# A nanobody against a PIN family toxin component

The target is a putative toxin-antitoxin system toxin component, PIN family, from a Solirubrobacterales bacterium.

Target sequence: MTLRALCDTNVLVSAFIAGGPPSRVIESSIEGRVELVLADPVLGELERVLNLKLGFEPERVRNITALLINISVAQIGAPTQPVEAITGDLDDDVVLACGVNAGVHVIVSGDRRHMLPVREHSGIRIISPQALLAELLGEQ

Starting nanobody, numbered sequentially rather than by an antibody scheme: QVQLVESGGGLVQPGRSLRLSCAASGYTISGAAAAWYRQAPGKQRELVASIMLLNLTDYADSVKGRFTISRDNGKNTVYLQMNSLKPEDTAVYYCNVEYKEYWGQGTQVTVSS

This is the structural model for those sequences.
Amino acid sequence: MTLRALCDTNVLVSAFIAGGPPSRVIESSIEGRVELVLADPVLGELERVLNLKLGFEPERVRNITALLINISVAQIGAPTQPVEAITGDLDDDVVLACGVNAGVHVIVSGDRRHMLPVREHSGIRIISPQALLAELLGEQ
Amino acid sequence: QVQLVESGGGLVQPGRSLRLSCAASGYTISGAAAAWYRQAPGKQRELVASIMLLNLTDYADSVKGRFTISRDNGKNTVYLQMNSLKPEDTAVYYCNVEYKEYWGQGTQVTVSS
């Protein structure tokens, strides 16, 4: 069974800017070793970070988001029901809710403050990019 | 520590070609954002070409069709192939990695008859 993973915004930013484990998670999705799921709130935040924080022109932002959509297996909209307060951060609680609604196996985050301490929610594990890559190597 | 070393600049006649190289050390360039910028005398530094994950590329309008950015992950190096050079391409060319985080020292390109 191929894992379905939802990456948070910072993992996606790091994948395109810094490389390293986040970029290898995206590459593993292209290779079919993990199935990437995208959440609209995460994509919206990604667009804002790329444009407003990093100064990318709108066309460059669209090229990045279009590439992510093209390689993903599913795209999930924002929650329509009230979001549970789990992480201590409202935006991260939205990401968890998207993961539940999409039925993902893992949420991938480097956030040691709010996301990683949760460890598991509703059967969804919250793990680092490094931890996901280690699991994929073990599965062969 | 990260070091970026540019090479391949020089003086050339209009219409000729040059290939710039940027060798990285202390940083793995595979997957990372890399770019070439240039700065002509009296002007601000401007983006020339960029390459990101999965070879997603972008070019300044003034160089589209003439310049090509590429990378060789095995050599940990980014390239800028510059064809059909014009006097207005004269500038110091800078290699950048991780979106403005790391910079090389620059290499001079002069296009003059």

Every structure and binding effect here is a computed estimate, plausible but unmeasured.

## CDR1 and CDR2 against the target's helices

Step 1. Binder Ser50 hydrogen-bonds to target Arg60. What does S50K do?

Prediction: The variant scores far below the starting design, which remains the working design. No reliable pose emerges, probably because lysine crowds a long, positive side chain against a positive arginine.

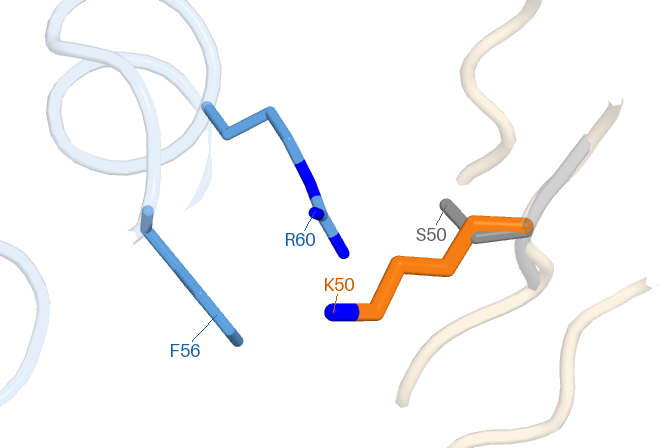
S50K laid onto the earlier pose near target Phe56 and Arg60, with the old side chain gray, the new one orange and target residues blue. Throughout, dashed lines are the polar contacts of just the one model drawn; the discussion ignores those that don't recur across predictions.

Step 2. Binder Gly31 only grazes the target, while Leu53 rests on target Ala15, Phe16, Ser23, Ile26 and Glu27. How does G31N/L53F fare?

Prediction: It scores above the start and becomes the working design. Phe53 keeps the same partners, and Asn31 hydrogen-bonds to target Ser23 and Glu27. Those bonds may explain the gain, but this step cannot separate the replacements.

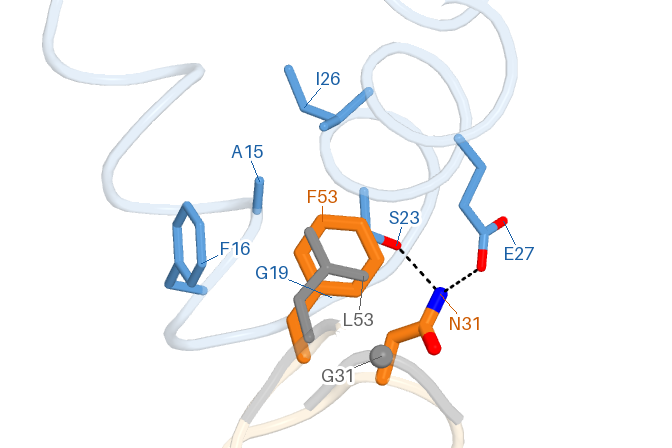
G31N/L53F with target Ala15, Phe16, Ser23, Ile26 and Glu27.

Step 3. Binder Tyr27 now brushes target Ile17 and Ala18, and Phe53 occupies the site around target Phe16 and Ile26. What follows from Y27I/F53I?

Prediction: The pair falls far below the working design and is dropped. Its placement is uncertain. Isoleucine branches close to the backbone and might fit poorly at either position.

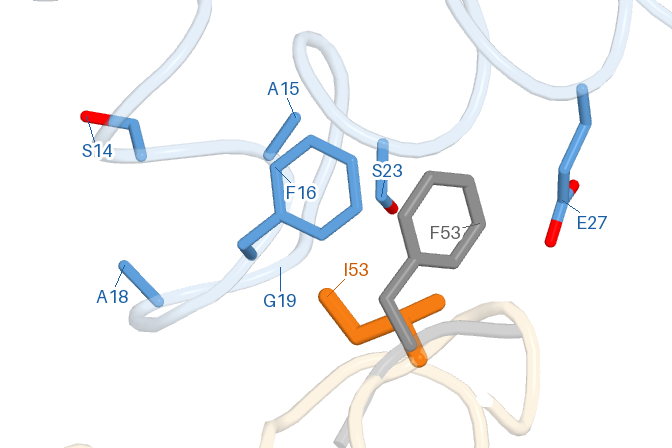
F53I near target Ala15, Phe16, Ser23 and Glu27.

## CDR3 beside target Ile17 and Ala18

Step 4. Binder Tyr99 lies against target Ile17, Leu54 and Phe56, hydrogen-bonding to that leucine's backbone. What happens with Y99F?

Prediction: It scores far below the working design, so tyrosine stays. There is no dependable pose. Phenylalanine lacks the hydroxyl, but without contacts to inspect, the cause remains open.

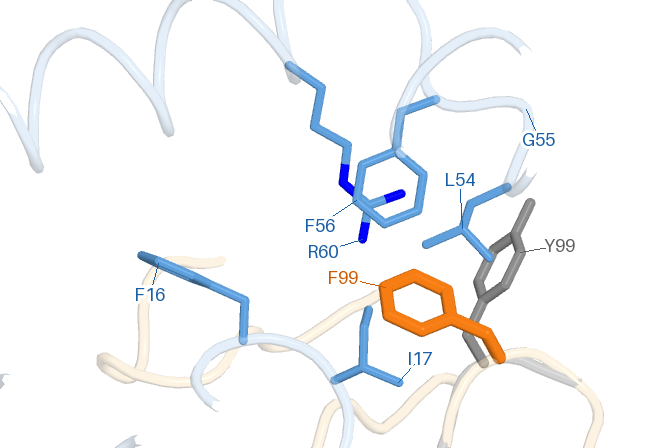
Y99F laid onto the earlier pose near target Ile17, Leu54 and Phe56.

Step 5. Binder Glu98 touches target Ile17 and Ala18. How does E98N compare?

Prediction: This replacement scores above the working design and is kept. Asn98 touches only Ala18, so added contact is not the reason. A neutral amide may sit more comfortably than a charge beside these nonpolar residues.

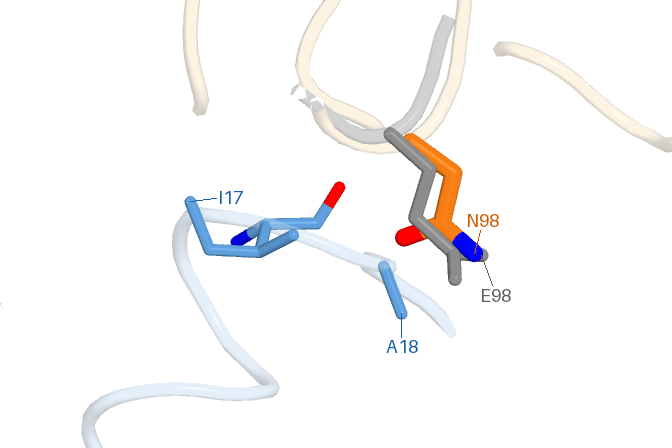
E98N beside target Ile17 and Ala18.

## CDR1 and the target's nonpolar patch

Step 6. Binder Ser30 has no lasting contact with the target. What does S30R change?

Prediction: Arginine lifts the variant above the working design and is carried forward. It forms a salt bridge with target Glu27, the likely source of the gain. Binder Leu54 also shifts from target Ile30 to Phe16.

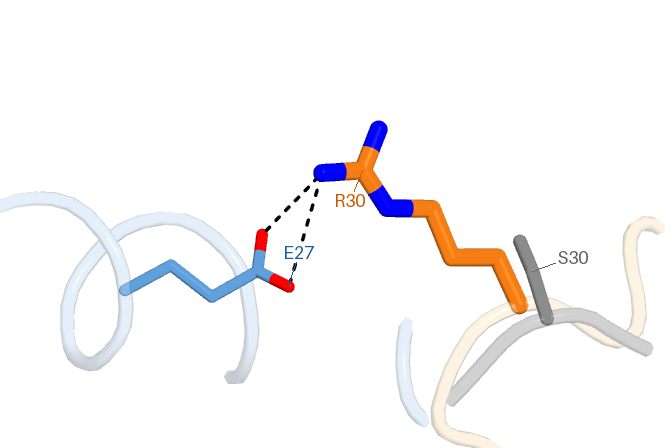
S30R with target Glu27.

Step 7. Binder Asn31 bonds to target Ser23 and Glu27, and binder Leu54 meets target Phe16 and Leu67. Where does N31S/L54F land?

Prediction: It scores far below the working design and is set aside. Ser31 keeps only the Glu27 bond. Phe54 meets target Ile26, Ile30 and Leu67, while binder Phe53 loses Ala15. A missing bond and a crowding ring could both contribute.

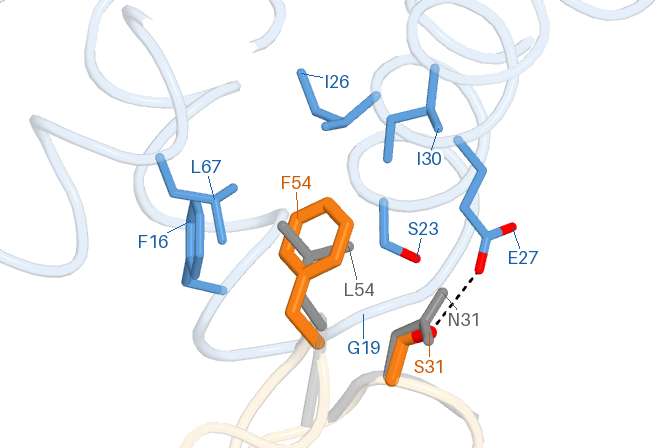
N31S/L54F with target Phe16, Ser23, Ile26, Glu27, Ile30 and Leu67.

Step 8. Binder Asn31 still bridges target Ser23 and Glu27. What does N31S do alone?

Prediction: Serine scores below the working design, so asparagine remains. Ser31 makes neither hydrogen bond and seems too short to span both partners. The steeper fall in step 7 suggests that Phe54 adds its own penalty.

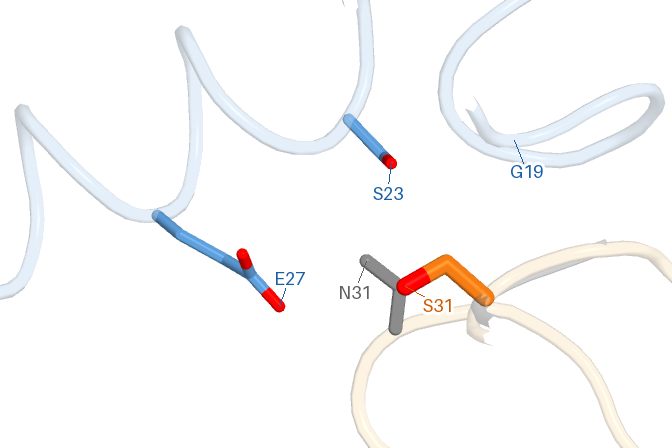
N31S near target Gly19, Ser23 and Glu27.

Step 9. Binder Leu54 contacts target Phe16 and Leu67, and Asn98 contacts target Ala18. What comes of L54W/N98V?

Prediction: Scoring far below the working design, the pair is discarded. It has no trustworthy pose. Tryptophan may be too bulky for this patch, although valine could share the blame.

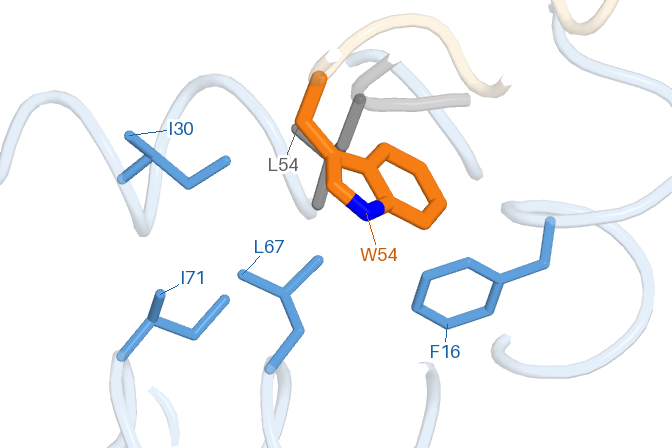
L54W near target Phe16, Ile30, Leu67 and Ile71.

Step 10. Binder Phe53 sits in the site around target Phe16 and Ile26, and Leu56 leans on target Phe16 and Leu67. How does F53L/L56P do?

Prediction: It ends up far below the working design and is not kept. No convincing pose appears. Proline restricts the backbone and could distort CDR2, making it the likelier cause, since the start accommodates Leu53.

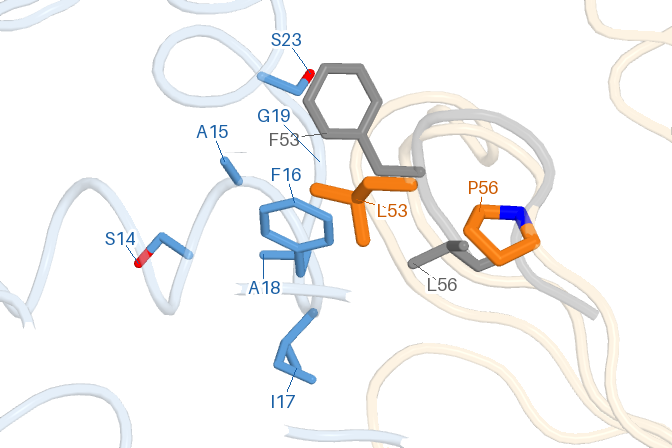
F53L/L56P laid onto the earlier pose near target Ala15, Phe16 and Ser23.

## The polar contacts around the patch

Step 11. Binder Ser50 retains its hydrogen bond to target Arg60. What about S50N?

Prediction: The variant scores about level with the working design, which keeps serine. Asn50 hardly reaches Arg60, so the bond appears dispensable. Lysine's trouble in step 1 more likely reflects charge or length.

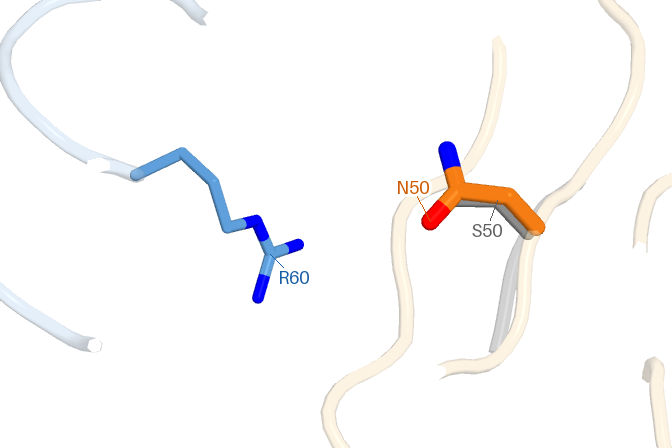
S50N beside target Arg60.

Step 12. Binder Tyr99 contacts target Ile17, Leu54 and Phe56 and bonds to the Leu54 backbone. What does Y99L do?

Prediction: Leucine scores roughly even with the working design and is not adopted. It keeps those partners without the hydrogen bond, while binder Asn98 loses target Ala18. Losing that bond therefore cannot by itself explain step 4, and the contacts leave the difference unexplained.

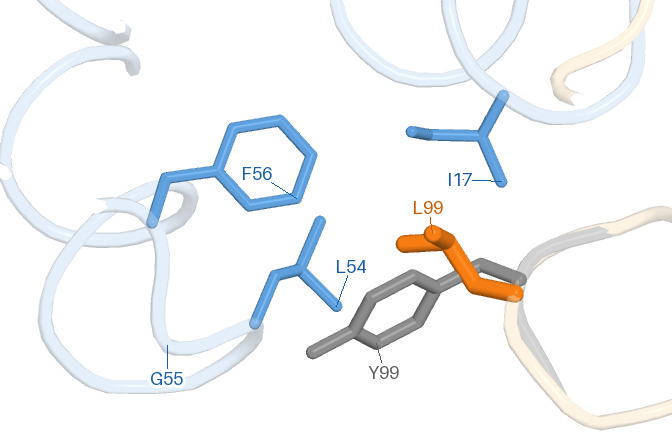
Y99L with target Ile17, Leu54 and Phe56.

Step 13. Binder Asn31 bonds to target Ser23 and Glu27, both also touched by Phe53. How does N31L/F53L compare?

Prediction: The pair scores far below the working design and is dropped. Leu31 lies against target Gly19, Ser23, Arg24 and Glu27 but cannot form side-chain hydrogen bonds. Leu53 keeps only Phe16 and Ile26, and binder Met52 loses target Phe56. A greasy side chain among polar partners is the probable cost.

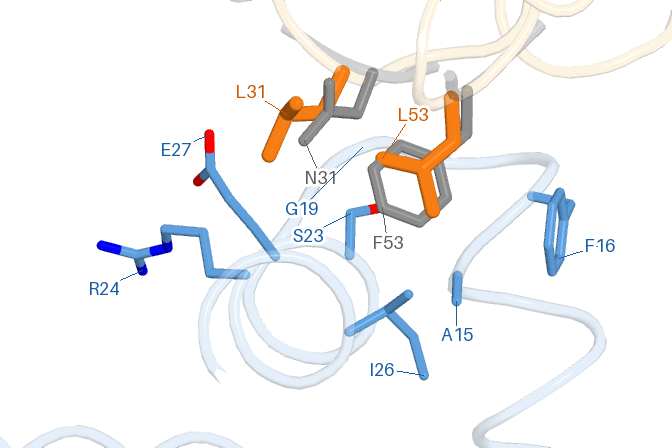
N31L/F53L with target Phe16, Ser23, Arg24, Ile26 and Glu27.

Step 14. Binder Asn98 rests on target Ala18. What happens with N98G?

Prediction: Glycine scores below the working design, and asparagine stays. Gly98 merely skims target Ile17, and binder Tyr27 loses its hydrogen bond to the target's Ala18 backbone. A side chain here may help steady both loops.

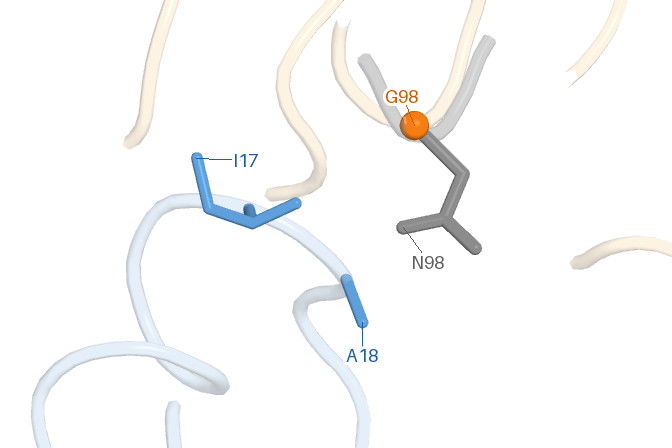
N98G near target Ile17 and Ala18.

## The tip of CDR2

Step 15. Binder Leu54 touches target Phe16 and Leu67. Where does L54M land?

Prediction: It scores on a par with the working design, which is unchanged. Met54 meets target Ile30 and Leu67. A flexible chain of similar size apparently adapts to this nonpolar surface.

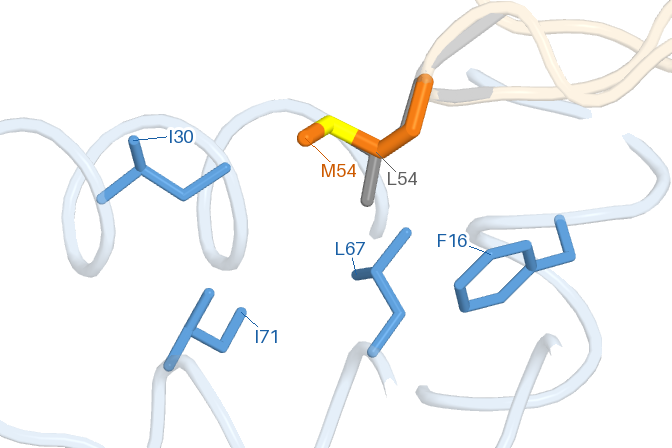
L54M near target Phe16, Ile30 and Leu67.

Step 16. Binder Leu56 also touches target Phe16 and Leu67. What does L56V do?

Prediction: Valine scores about the same as the working design, so leucine is retained. The shorter side chain scarcely reaches either partner, suggesting that these contacts contribute little.

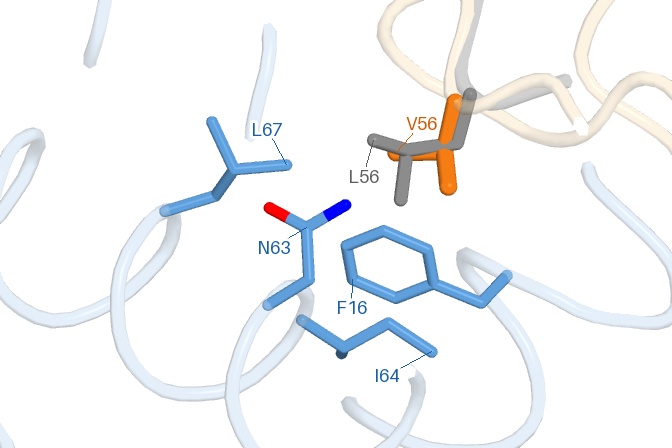
L56V near target Phe16, Asn63, Ile64 and Leu67.

Step 17. Binder Phe53 contacts target Ala15, Phe16, Ser23, Ile26 and Glu27. How does F53L fare alone?

Prediction: It scores above the working design and takes its place. Leu53 touches only the nonpolar Ala15, Phe16 and Ile26, perhaps fitting better than the ring. Binder Leu54 returns to target Ile30, and Leu56 leaves Phe16 and Leu67. This result points to Asn31 for the gain in step 2, and to Pro56 and Leu31 for the losses in steps 10 and 13.

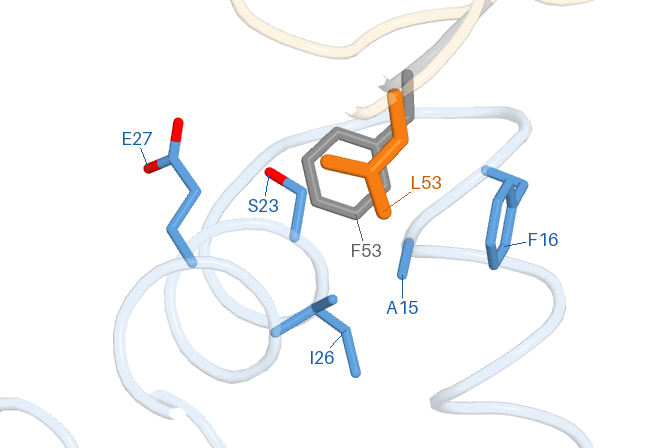
F53L with target Ala15, Phe16, Ser23, Ile26 and Glu27.

## The whole interface

The best design comes from step 17. It carries S30R/G31N/E98N, with position 53 back at leucine, and scores far above the start with a confidently predicted interface.

Final sequence: QVQLVESGGGLVQPGRSLRLSCAASGYTIRNAAAAWYRQAPGKQRELVASIMLLNLTDYADSVKGRFTISRDNGKNTVYLQMNSLKPEDTAVYYCNVNYKEYWGQGTQVTVSS

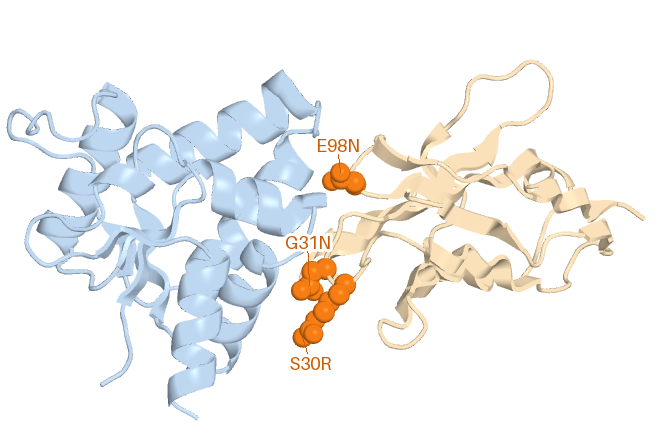
The final complex, with the target pale blue, the binder pale orange and side chains that differ from the start as orange spheres.

## What this target wants from a binder

The predictions favor a nonpolar CDR2 of moderate bulk. Binder Met52 covers target Phe56 and Ile64, Leu53 meets Ala15, Phe16 and Ile26, and leucine or methionine at 54 meets Ile30 and Leu67. Binder position 56 tolerates valine.

Beside this patch, they favor polar partners in CDR1: Asn31 for target Ser23 and Glu27, and Arg30 for Glu27, even though it also lies near the like-charged target Arg24. Binder Ala33 pairs backbones with target Ile17, and Tyr27 bonds to the target's Ala18 backbone. In CDR3, they favor asparagine over glutamate or glycine at 98, and tyrosine or leucine at 99.

The models argue against lysine at binder position 50, serine or leucine at 31 and phenylalanine at 99. Aromatic rings at 54 and proline at 56 also look unfavorable, though they appear only in paired replacements.